Biochemist: The target is an XRE family transcriptional regulator from Eubacteriales: MAKPLAPDGTKNLAGSRIRALRKARGLSQEELMRDLQLRGFDSERGVIKRMENGTRFVCDTELKIIAEYFGVSYDFLIEGEEEE

The starting antibody Fv, with heavy (HC) and light (LC) chains each numbered sequentially, is: VH: QVQLLESGGKLVKPGGSLRLSCAASGFIFRDYAMIWIRQAPGKGLEWISYIYPFIRKTIYADSLMGRFTISRDNAKNSLYLQMNSLRTEDTAVYYCAREGVSTDPDISADIGLDHWGQGTLVTVSS VL: DIVMTQSPLSLPVTPGEPASISCRSSQSLLDNDGYILLEWYLQKPGQSPQLLIYLVSNRFSGVPDRFSGSGSGTDFTLKISRVEAEDAGVYYCMQGVQGPYTFGGGTKVEIK

Here is the predicted structure of the unmutated complex.
């Protein structure tokens, strides 16, 4: 069966933006995972690494938690950028 | 193929202003952090500034804070450096560079400045 | 600011012989995720710099295996096992862990 990949060959569209947001706030991947888990993110060790580098799918329920945590829109996470 | 092309370097007088441009092609420009680096004649490399992809955040070398401003226009695939209050010690070749992104599933760190432009010469002299 | 100190400043080398370049940082280059953000660049005469090594020891695409990087803590080394004429130029280390990012002062490798 063919795997449904993003156009760049990765498993998600949001990972690079999650990484930019996390780095800009000075968070480690472990710190981000902990903060997201407090908001209902139910995930294994290493999930942030795999989301950010595009080797893990990110589902819509996860995108919702991430968007709320960072205070950004879903459009931003998928293909947007911050406005002035 | 990734290409970066700097332009705008010229002779300017001390106290003047100059805007450098870097035209990018061969990659999705908006997805990458971009950097300016300079090299005075006969001297080493000096990192100047960094601009994040996606977010409105920039970092500057301490010695240059306040006089230079990095910016980008993702619609034009262009990076800029606005230089004000120029001094003779700002004479240098100015390079733009791209911060690489790893495709290795085992690496989640940035891989350094993987592509550089050819540089543009700024000369500050009376 | 993290100060990056390179030695030697100049390194004349006979072709076919090994070369070793040292870089020392004023503080740890370990990032929050456990990566050590130390890079090596080569600037050949008349050219723009090019990435050689990232994350202490990873060779960038197309870099010959005669180049190797090592180090820990604040002490890092770039080695060339058998120097070739095309290896002439100035070598720079750089830290990417803390803005403002900083380069070492450079080591000029000359072929005798």
């Amino acid at each position: 069966m063919a795997k449904p990949l993003a156009p760049d060959g990765t498993k998600n569209l949001a990972g690079s933006r999650i990484r930019a947001l996390r780095k800009a706030r000075g968070l480690s991947q472990e710190e981000l995972m902990r903060d997201l888990q407090l908001r209902g993110f139910d995930s294994e060790r290493g999930v942030i690494k795999r989301m950010e580098n595009g080797t893990r799918f990110v589902c819509d329920t996860e995108l919702k938690i991430i968007a709320e945590y960072f205070g950004v829109s879903y459009d931003f996470l998928i293909e947007g950028e911050e406005e002035e | 193929q990734v290409q970066l092309l700097e332009s705008g370097g010229k002779l300017v007088k001390p106290g003047g202003s100059l805007r450098l441009s870097c035209a990018a092609s061969g990659f999705i420009f908006r997805d990458y952090a971009m950097i300016w680096i300079r090299q005075a004649p006969g001297k080493g490399l000096e990192w100047i500034s960094y601009i994040y992809p996606f977010i409105r955040k920039t970092i500057y070398a301490d010695s240059l804070m306040g006089r230079f401003t990095i910016s980008r226009d993702n619609a034009k695939n262009s990076l800029y450096l606005q230089m004000n209050s120029l001094r003779t010690e700002d004479t240098a070749v100015y390079y733009c560079a791209r911060e690489g992104v790893s495709t290795d599933p085992d690496i989640s760190a940035d891989i350094g400045l993987d592509h550089w432009g050819q540089g543009t010469l700024v000369t500050v002299s009376s | 600011d993290i100060v990056m100190t390179q030695s030697p400043l100049s390194l004349p080398v006979t072709p076919g012989e090994p070369a070793s370049i040292s870089c020392r940082s004023s503080q740890s280059l370990l990032d929050n995720d456990g990566y050590i953000l130390l890079e090596w660049y080569l600037q050949k005469p008349g050219q723009s710099p090019q990435l050689l090594i990232y994350l202490v020891s990873n060779r960038f695409s197309g870099v010959p295996d005669r180049f190797s990087g090592s180090g820990s803590g604040t002490d890092f080394t770039l080695k060339i096992s058998r120097v070739e004429a095309e290896d002439a130029g100035v070598y720079y280390c750089m830290q990417g862990v803390q803005g403002p990012y900083t380069f070492g002062g450079g080591t000029k490798v000359e072929i005798k």

Structural biologist: All the structures and outcomes here are computed, with no experimental testing.

Biochemist: What does HC R56H/A109G do?

Structural biologist: HC R56, in CDR-H2, lies along target E82, E83 and E84, forming a salt bridge with E84. HC A109, in CDR-H3, grazes target R19. Predicted binding is essentially unchanged, so the starting design remains the baseline. HC G109 makes no stable contact, while H56 hydrogen-bonds to the backbone of the acidic tail, perhaps offsetting the lost bridge.

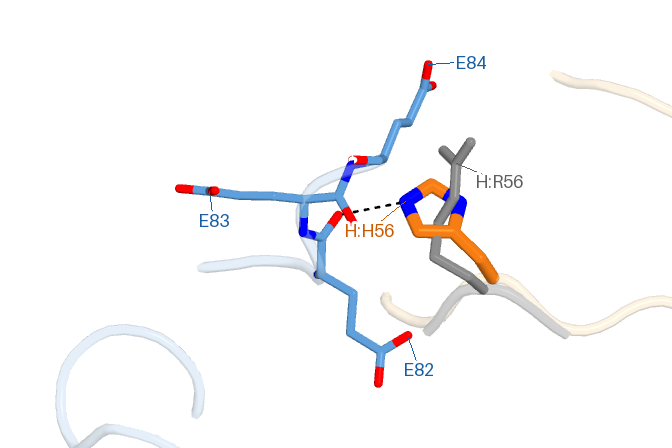
HC R56H beside target E82, E83 and E84, with the old side chain gray, the new one orange and target residues blue. Only one of the repeated predictions is pictured each time, with dashes for its possible hydrogen bonds; the text follows the consensus of the predictions, so the two can differ.

Biochemist: And HC I55L/S108E?

Structural biologist: HC I55 rests against target L21 and E82, and the backbone of HC S108 hydrogen-bonds to target R19. This variant is predicted to bind far worse. No reliable pose emerges, so contacts cannot explain the loss.

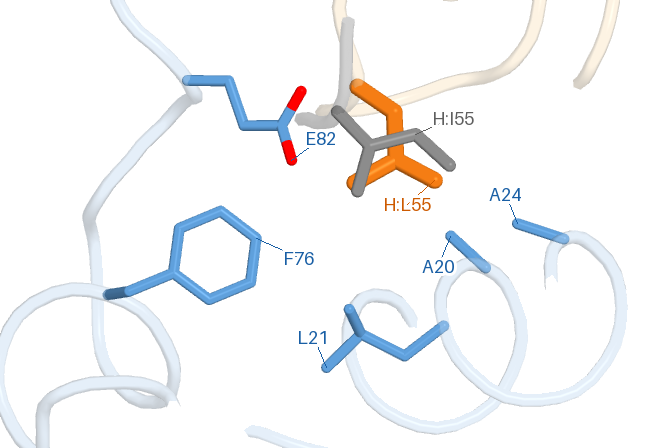
HC I55L with target A20, L21, A24, F76 and E82.

Biochemist: What about HC A33F/Y52F?

Structural biologist: HC A33, in CDR-H1, makes no lasting contact, and HC Y52 lies against target K23 and A24. Predicted binding is improved, making this the baseline. Both phenylalanines touch target A20 and K23, and F52 keeps A24. The rings probably cover the helix's alanines and the nonpolar stem of its lysine, though their contributions cannot be separated.

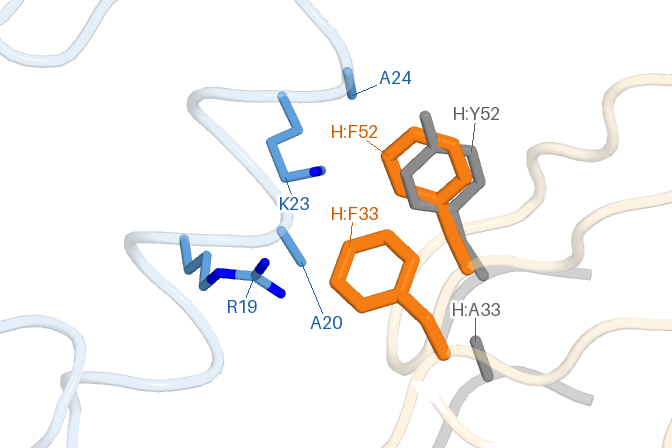
HC A33F/Y52F with target R19, A20, K23 and A24.

Biochemist: How does HC A109S with LC D31K fare?

Structural biologist: HC A109 only brushes target R19, and LC D31, in CDR-L1, has no steady partner. The pair is predicted to bind far better and is carried forward. HC S109 hydrogen-bonds to target Q29 and E52, and through its backbone to R19. LC K31 bonds to the backbone of target G26. Two largely idle positions gain polar partners, so either could be responsible.

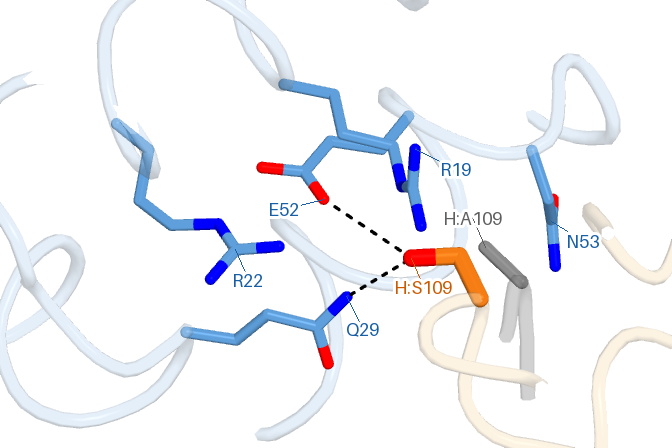
HC A109S with target R19, R22, Q29, E52 and N53.

Biochemist: What happens with HC V101I/S109A?

Structural biologist: HC V101 sits against target R19 and N53, while HC S109 makes those three hydrogen bonds. Predicted binding is reduced. Both replacements make only glancing contact. Alanine lacks the hydroxyl to bond with target Q29 and E52, a plausible cause, but the longer isoleucine may also fit poorly.

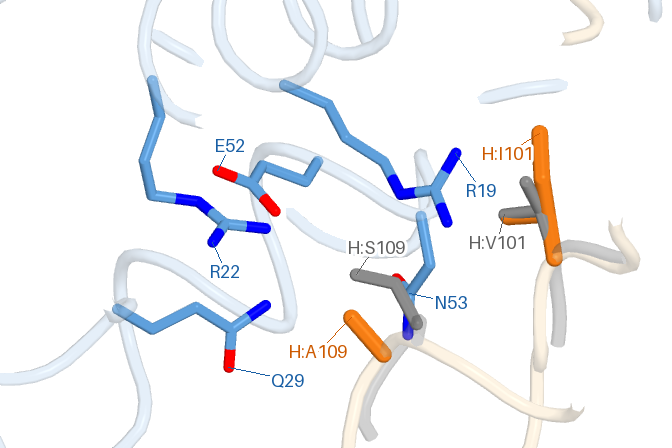
HC V101I/S109A with target R19, R22, Q29, E52 and N53.

Biochemist: And HC D110Y with LC D33K?

Structural biologist: HC D110 forms salt bridges with target R19 and R22. LC D33 hydrogen-bonds to target S28 and touches E30. The variant is predicted to bind much worse. HC Y110 hardly reaches R19, and LC K33 hardly reaches E30. Leaving two arginines without their aspartate is probably costly, and the lysine finds no salt bridge in return.

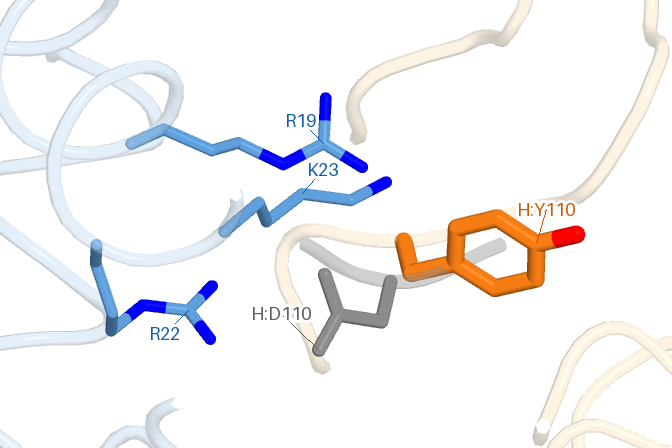
HC D110Y with target R19, R22 and K23.

Biochemist: What about the amides, HC D31N/D110N?

Structural biologist: HC D31 touches target S16 and sits near the like-charged D8, while HC D110 bridges the arginines. Predicted binding is sharply reduced. HC N31 makes little contact, and N110 manages just a hydrogen bond to target R19. Asparagine roughly preserves shape, which suggests that charge matters at HC 110, although the other substitution may contribute.

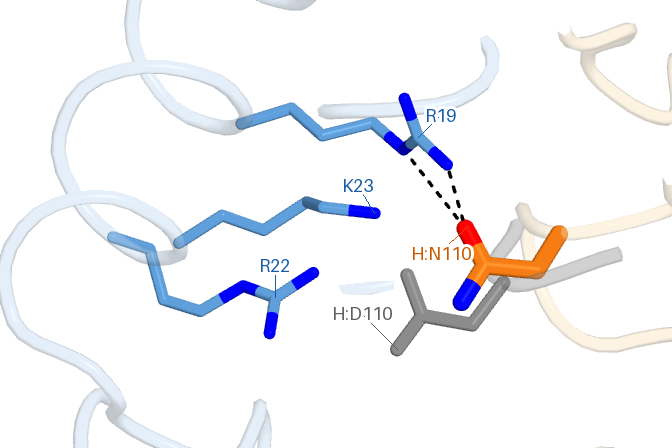
HC D110N with target R19, R22 and K23.

Biochemist: What does HC K57M do?

Structural biologist: HC K57 touches target A24 and hydrogen-bonds to its backbone. With methionine, the design is predicted to bind worse. The packing survives but the bond does not, nor does the one from LC K31 to target G26. Lysine's amino group probably satisfies an exposed carbonyl at the helix end, which methionine cannot do.

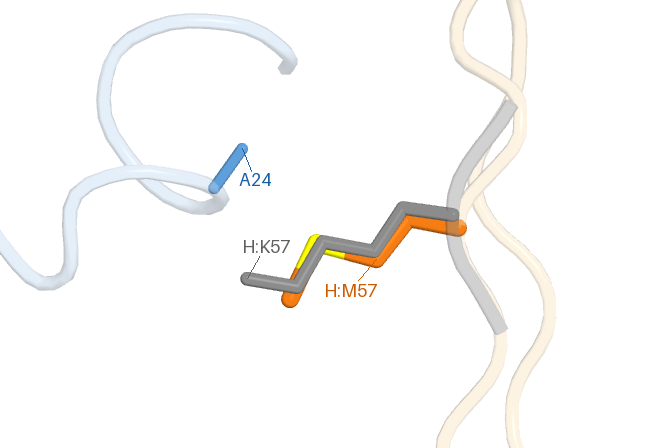
HC K57M beside target A24.

Biochemist: And HC F54I/G100I?

Structural biologist: HC F54 nestles among target S16, R17, F76 and E81, with a backbone-to-backbone bond to E82. HC G100 skims target R19. There is a large reduction in predicted binding. HC I54 keeps R17, F76 and the backbone bond but loses S16 and E81, while I100 has no stable contact. The site may need a broad ring, or CDR-H3 may need glycine's flexibility.

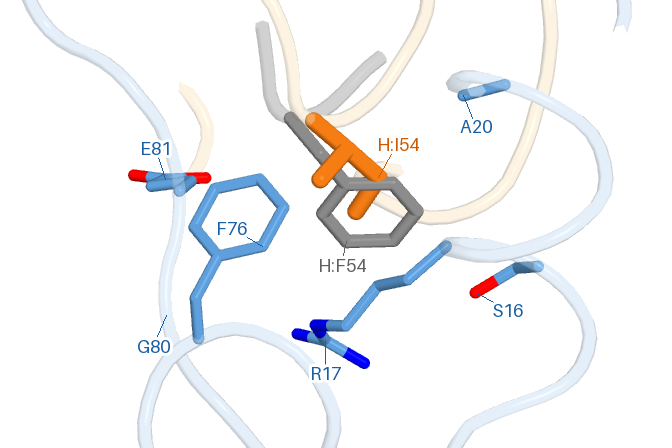
HC F54I with target S16, R17, A20, F76, G80 and E81.

Biochemist: How about HC S102G?

Structural biologist: HC S102 hydrogen-bonds to target N53 through its backbone. Glycine is predicted to bind better and joins the baseline. That bond stays and HC S109 gains another to target R19, although HC E99 loses its salt bridge to R19. Glycine may let CDR-H3 adopt a more favorable backbone shape.

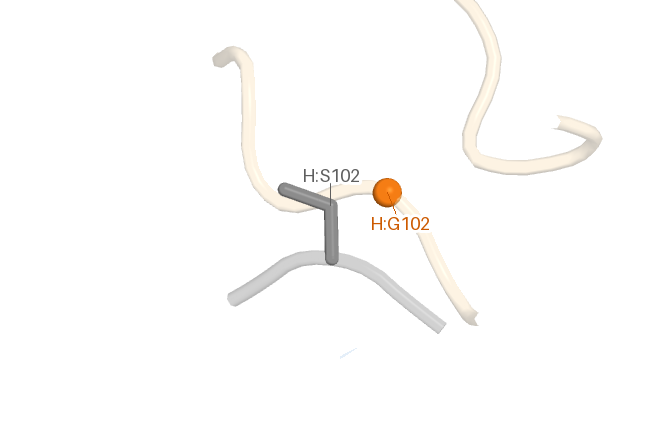
HC S102G, with no target residue near enough to draw.

Biochemist: What comes of HC K57F with LC D33Q?

Structural biologist: HC K57 bonds to the backbone of target A24. LC D33 bonds to target S28 and touches E30, close to E31. Predicted binding is reduced. HC F57 merely leans on A24, and LC Q33 scarcely meets E30. Both hydrogen bonds disappear, which apparently outweighs any relief of repulsion between acids.

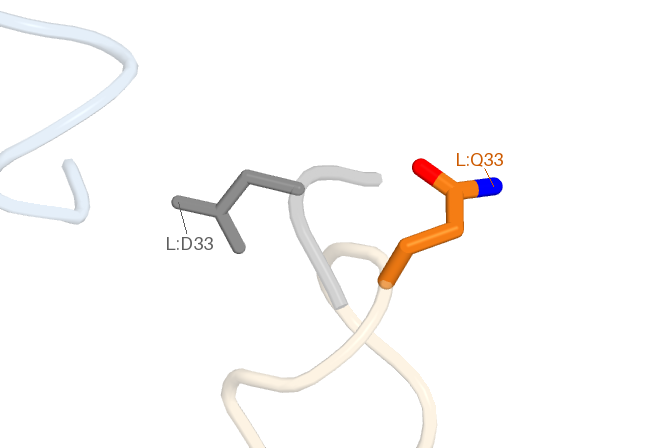
LC D33Q, with the old binder overlaid on the new pose and no target residue near enough to draw.

Biochemist: And HC P105D?

Structural biologist: The backbone of HC P105 hydrogen-bonds to target K49. This substitution improves predicted binding and is kept. HC D105 itself has no steady contact, but neighboring D104 now bonds to target K49 and N53, and HC E99 regains its bridge to R19. The benefit looks indirect: removing proline's constraint may let the loop settle differently.

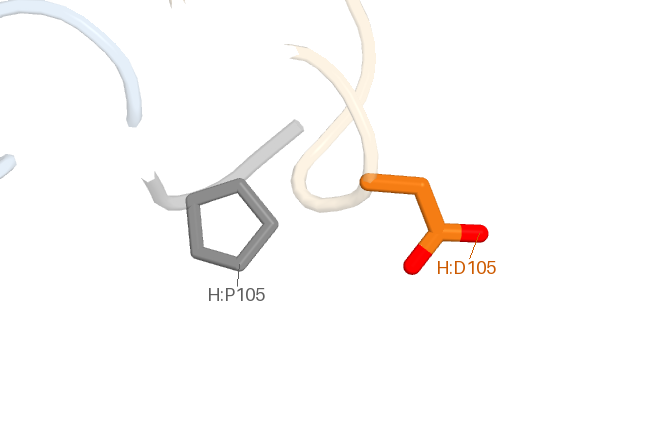
HC P105D, with the old binder overlaid on the new pose and no target residue near enough to draw.

Biochemist: What about HC S109K?

Structural biologist: HC S109 hydrogen-bonds to target R19, Q29 and E52 and touches K49. Lysine is predicted to bind far worse. It holds no stable contact, and HC D104 loses its bonds to target K49, N53 and T55. A long cation probably cannot fit between R19 and K49, even with E52 nearby.

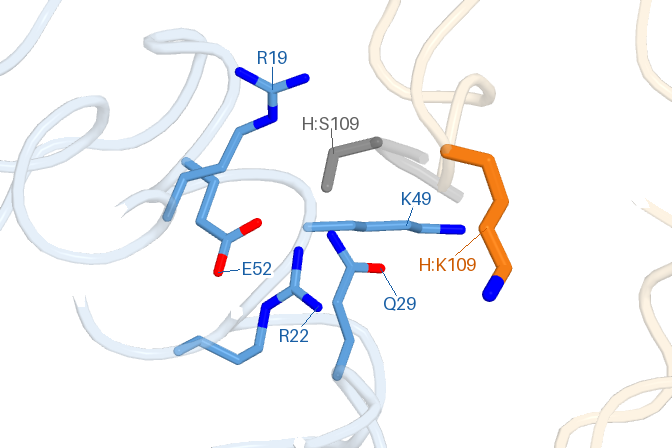
HC S109K with target R19, R22, Q29, K49 and E52.

Biochemist: How does HC I55H/S108Q fare?

Structural biologist: HC I55 contacts target A20, L21 and E82, and HC S108 bonds to target Q29. Predicted binding is greatly reduced. Both new residues make only faint contact, and HC F54 loses its backbone bond to E82. Isoleucine's shape or serine's small size may be needed, but both variants at these positions change them together.

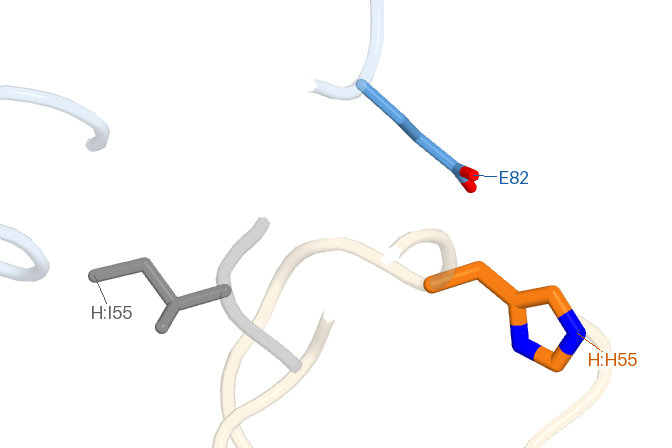
HC I55H near target E82, with the old binder overlaid on the new pose.

Biochemist: And HC F52W/E99V?

Structural biologist: HC F52 lies against target K23 and A24, while HC E99 forms salt bridges with target R19 and K23. The variant is predicted to bind worse. HC W52 keeps the packing and adds a bond to the backbone of target A20, but V99 barely reaches R19. The lost bridges seem the likelier cause, though HC K57 also loses its bond to A24.

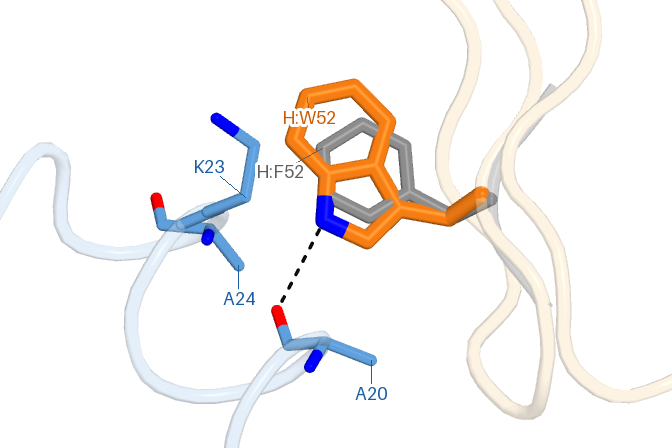
HC F52W with target A20, K23 and A24.

Biochemist: What does the reversion HC G102S do?

Structural biologist: HC G102 has its backbone bond to target N53. Restoring serine reduces predicted binding. It only grazes N53, and HC D104 loses its bonds to target N53 and T55. This fits the idea that glycine helps shape the loop.

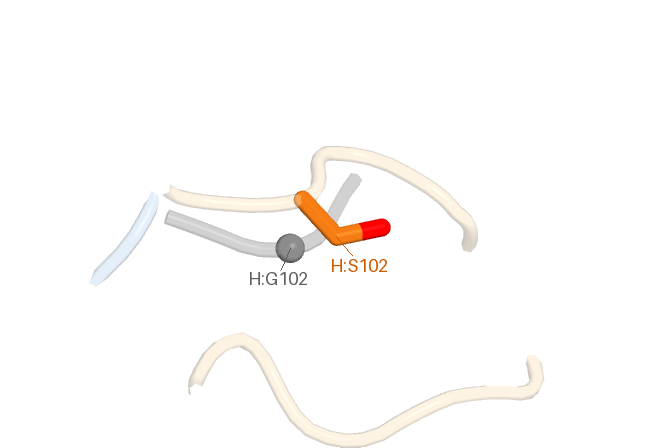
HC G102S, with no target residue near enough to draw.

Biochemist: What about HC R56H with LC K31D?

Structural biologist: HC R56 runs along target E82 to E84. LC K31 bonds to the backbone of target G26 and forms a salt bridge with E31. Together, the substitutions are predicted to bind worse. HC H56 retains only E82, and LC D31 puts a negative charge beside target E31. Since the earlier variant carrying HC R56H was neutral, the charge reversal is the stronger suspect.

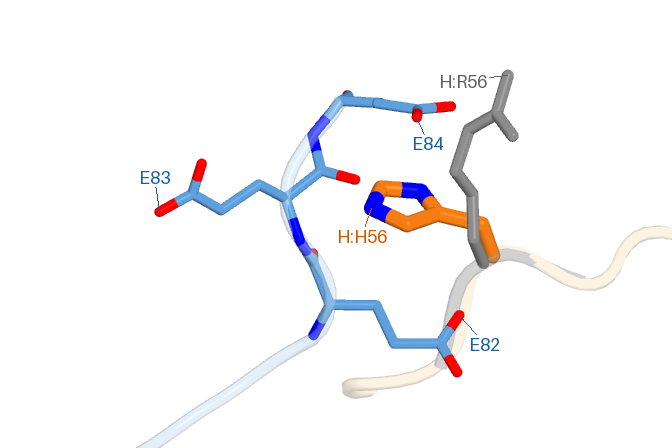
HC R56H with target E82, E83 and E84.

Biochemist: And HC G102I?

Structural biologist: HC G102 contacts target N53 through its backbone. Predicted binding is reduced by a wide margin. Isoleucine keeps that bond, but HC V101 loses target R19, and HC D104 again loses its bonds to N53 and T55. A branched side chain probably restricts the loop even more than serine does.

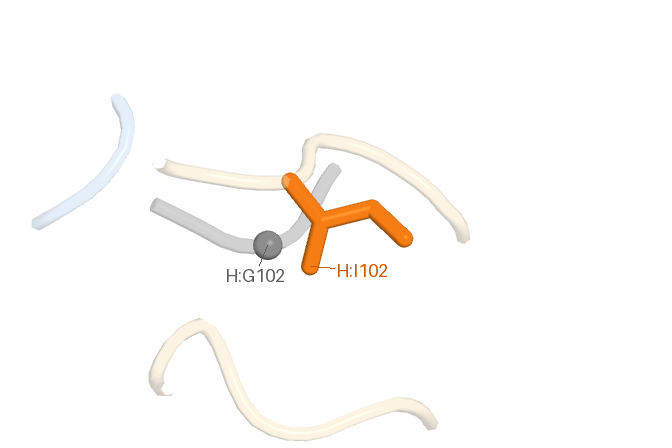
HC G102I, with no target residue near enough to draw.

Biochemist: Which design comes out best overall?

Structural biologist: The one carrying HC A33F/Y52F/S102G/P105D/A109S and LC D31K. It is predicted to bind far better than the start, with a confidently modelled interface.

Its sequence is: VH: QVQLLESGGKLVKPGGSLRLSCAASGFIFRDYFMIWIRQAPGKGLEWISYIFPFIRKTIYADSLMGRFTISRDNAKNSLYLQMNSLRTEDTAVYYCAREGVGTDDDISSDIGLDHWGQGTLVTVSS VL: DIVMTQSPLSLPVTPGEPASISCRSSQSLLKNDGYILLEWYLQKPGQSPQLLIYLVSNRFSGVPDRFSGSGSGTDFTLKISRVEAEDAGVYYCMQGVQGPYTFGGGTKVEIK

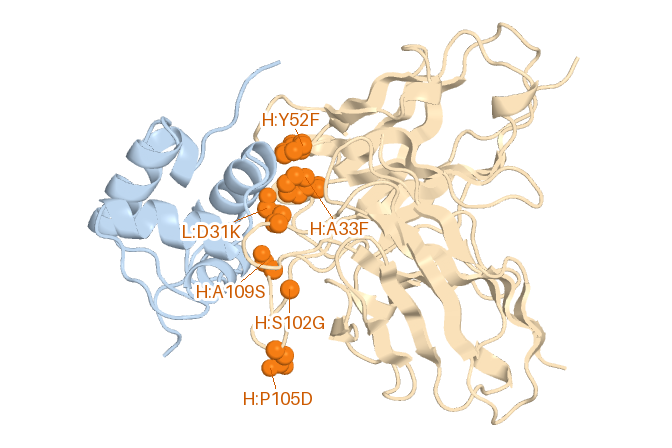
The final complex, with the target pale blue, the binder pale orange and side chains that differ from the start as orange spheres.

Biochemist: So what does this target want from a binder?

Structural biologist: The predictions favor nonpolar cover for the helix running from target S16 to A24: aromatic rings at HC 33, 52 and 54, and isoleucine at 55. They favor acids at HC 99 and 110, facing target R19, R22 and K23. Lysines suit HC 57 and LC 31, reaching the backbone of target A24 and G26, and aspartate at LC 33 bonds to target S28. Several of these preferences rest on paired substitutions.

The clearest single-substitution evidence includes CDR-H3. There the predictions favor a small serine at HC 109, bonding to target R19, Q29 and E52, along with glycine at 102 and aspartate over proline at 105, which appear to position HC D104 against target K49, N53 and T55. They argue against adding a side chain at HC 102, placing a long cation at 109, neutralizing the acids that face the basic patch, or trading the hydrogen bond at HC 57 for nonpolar contact alone.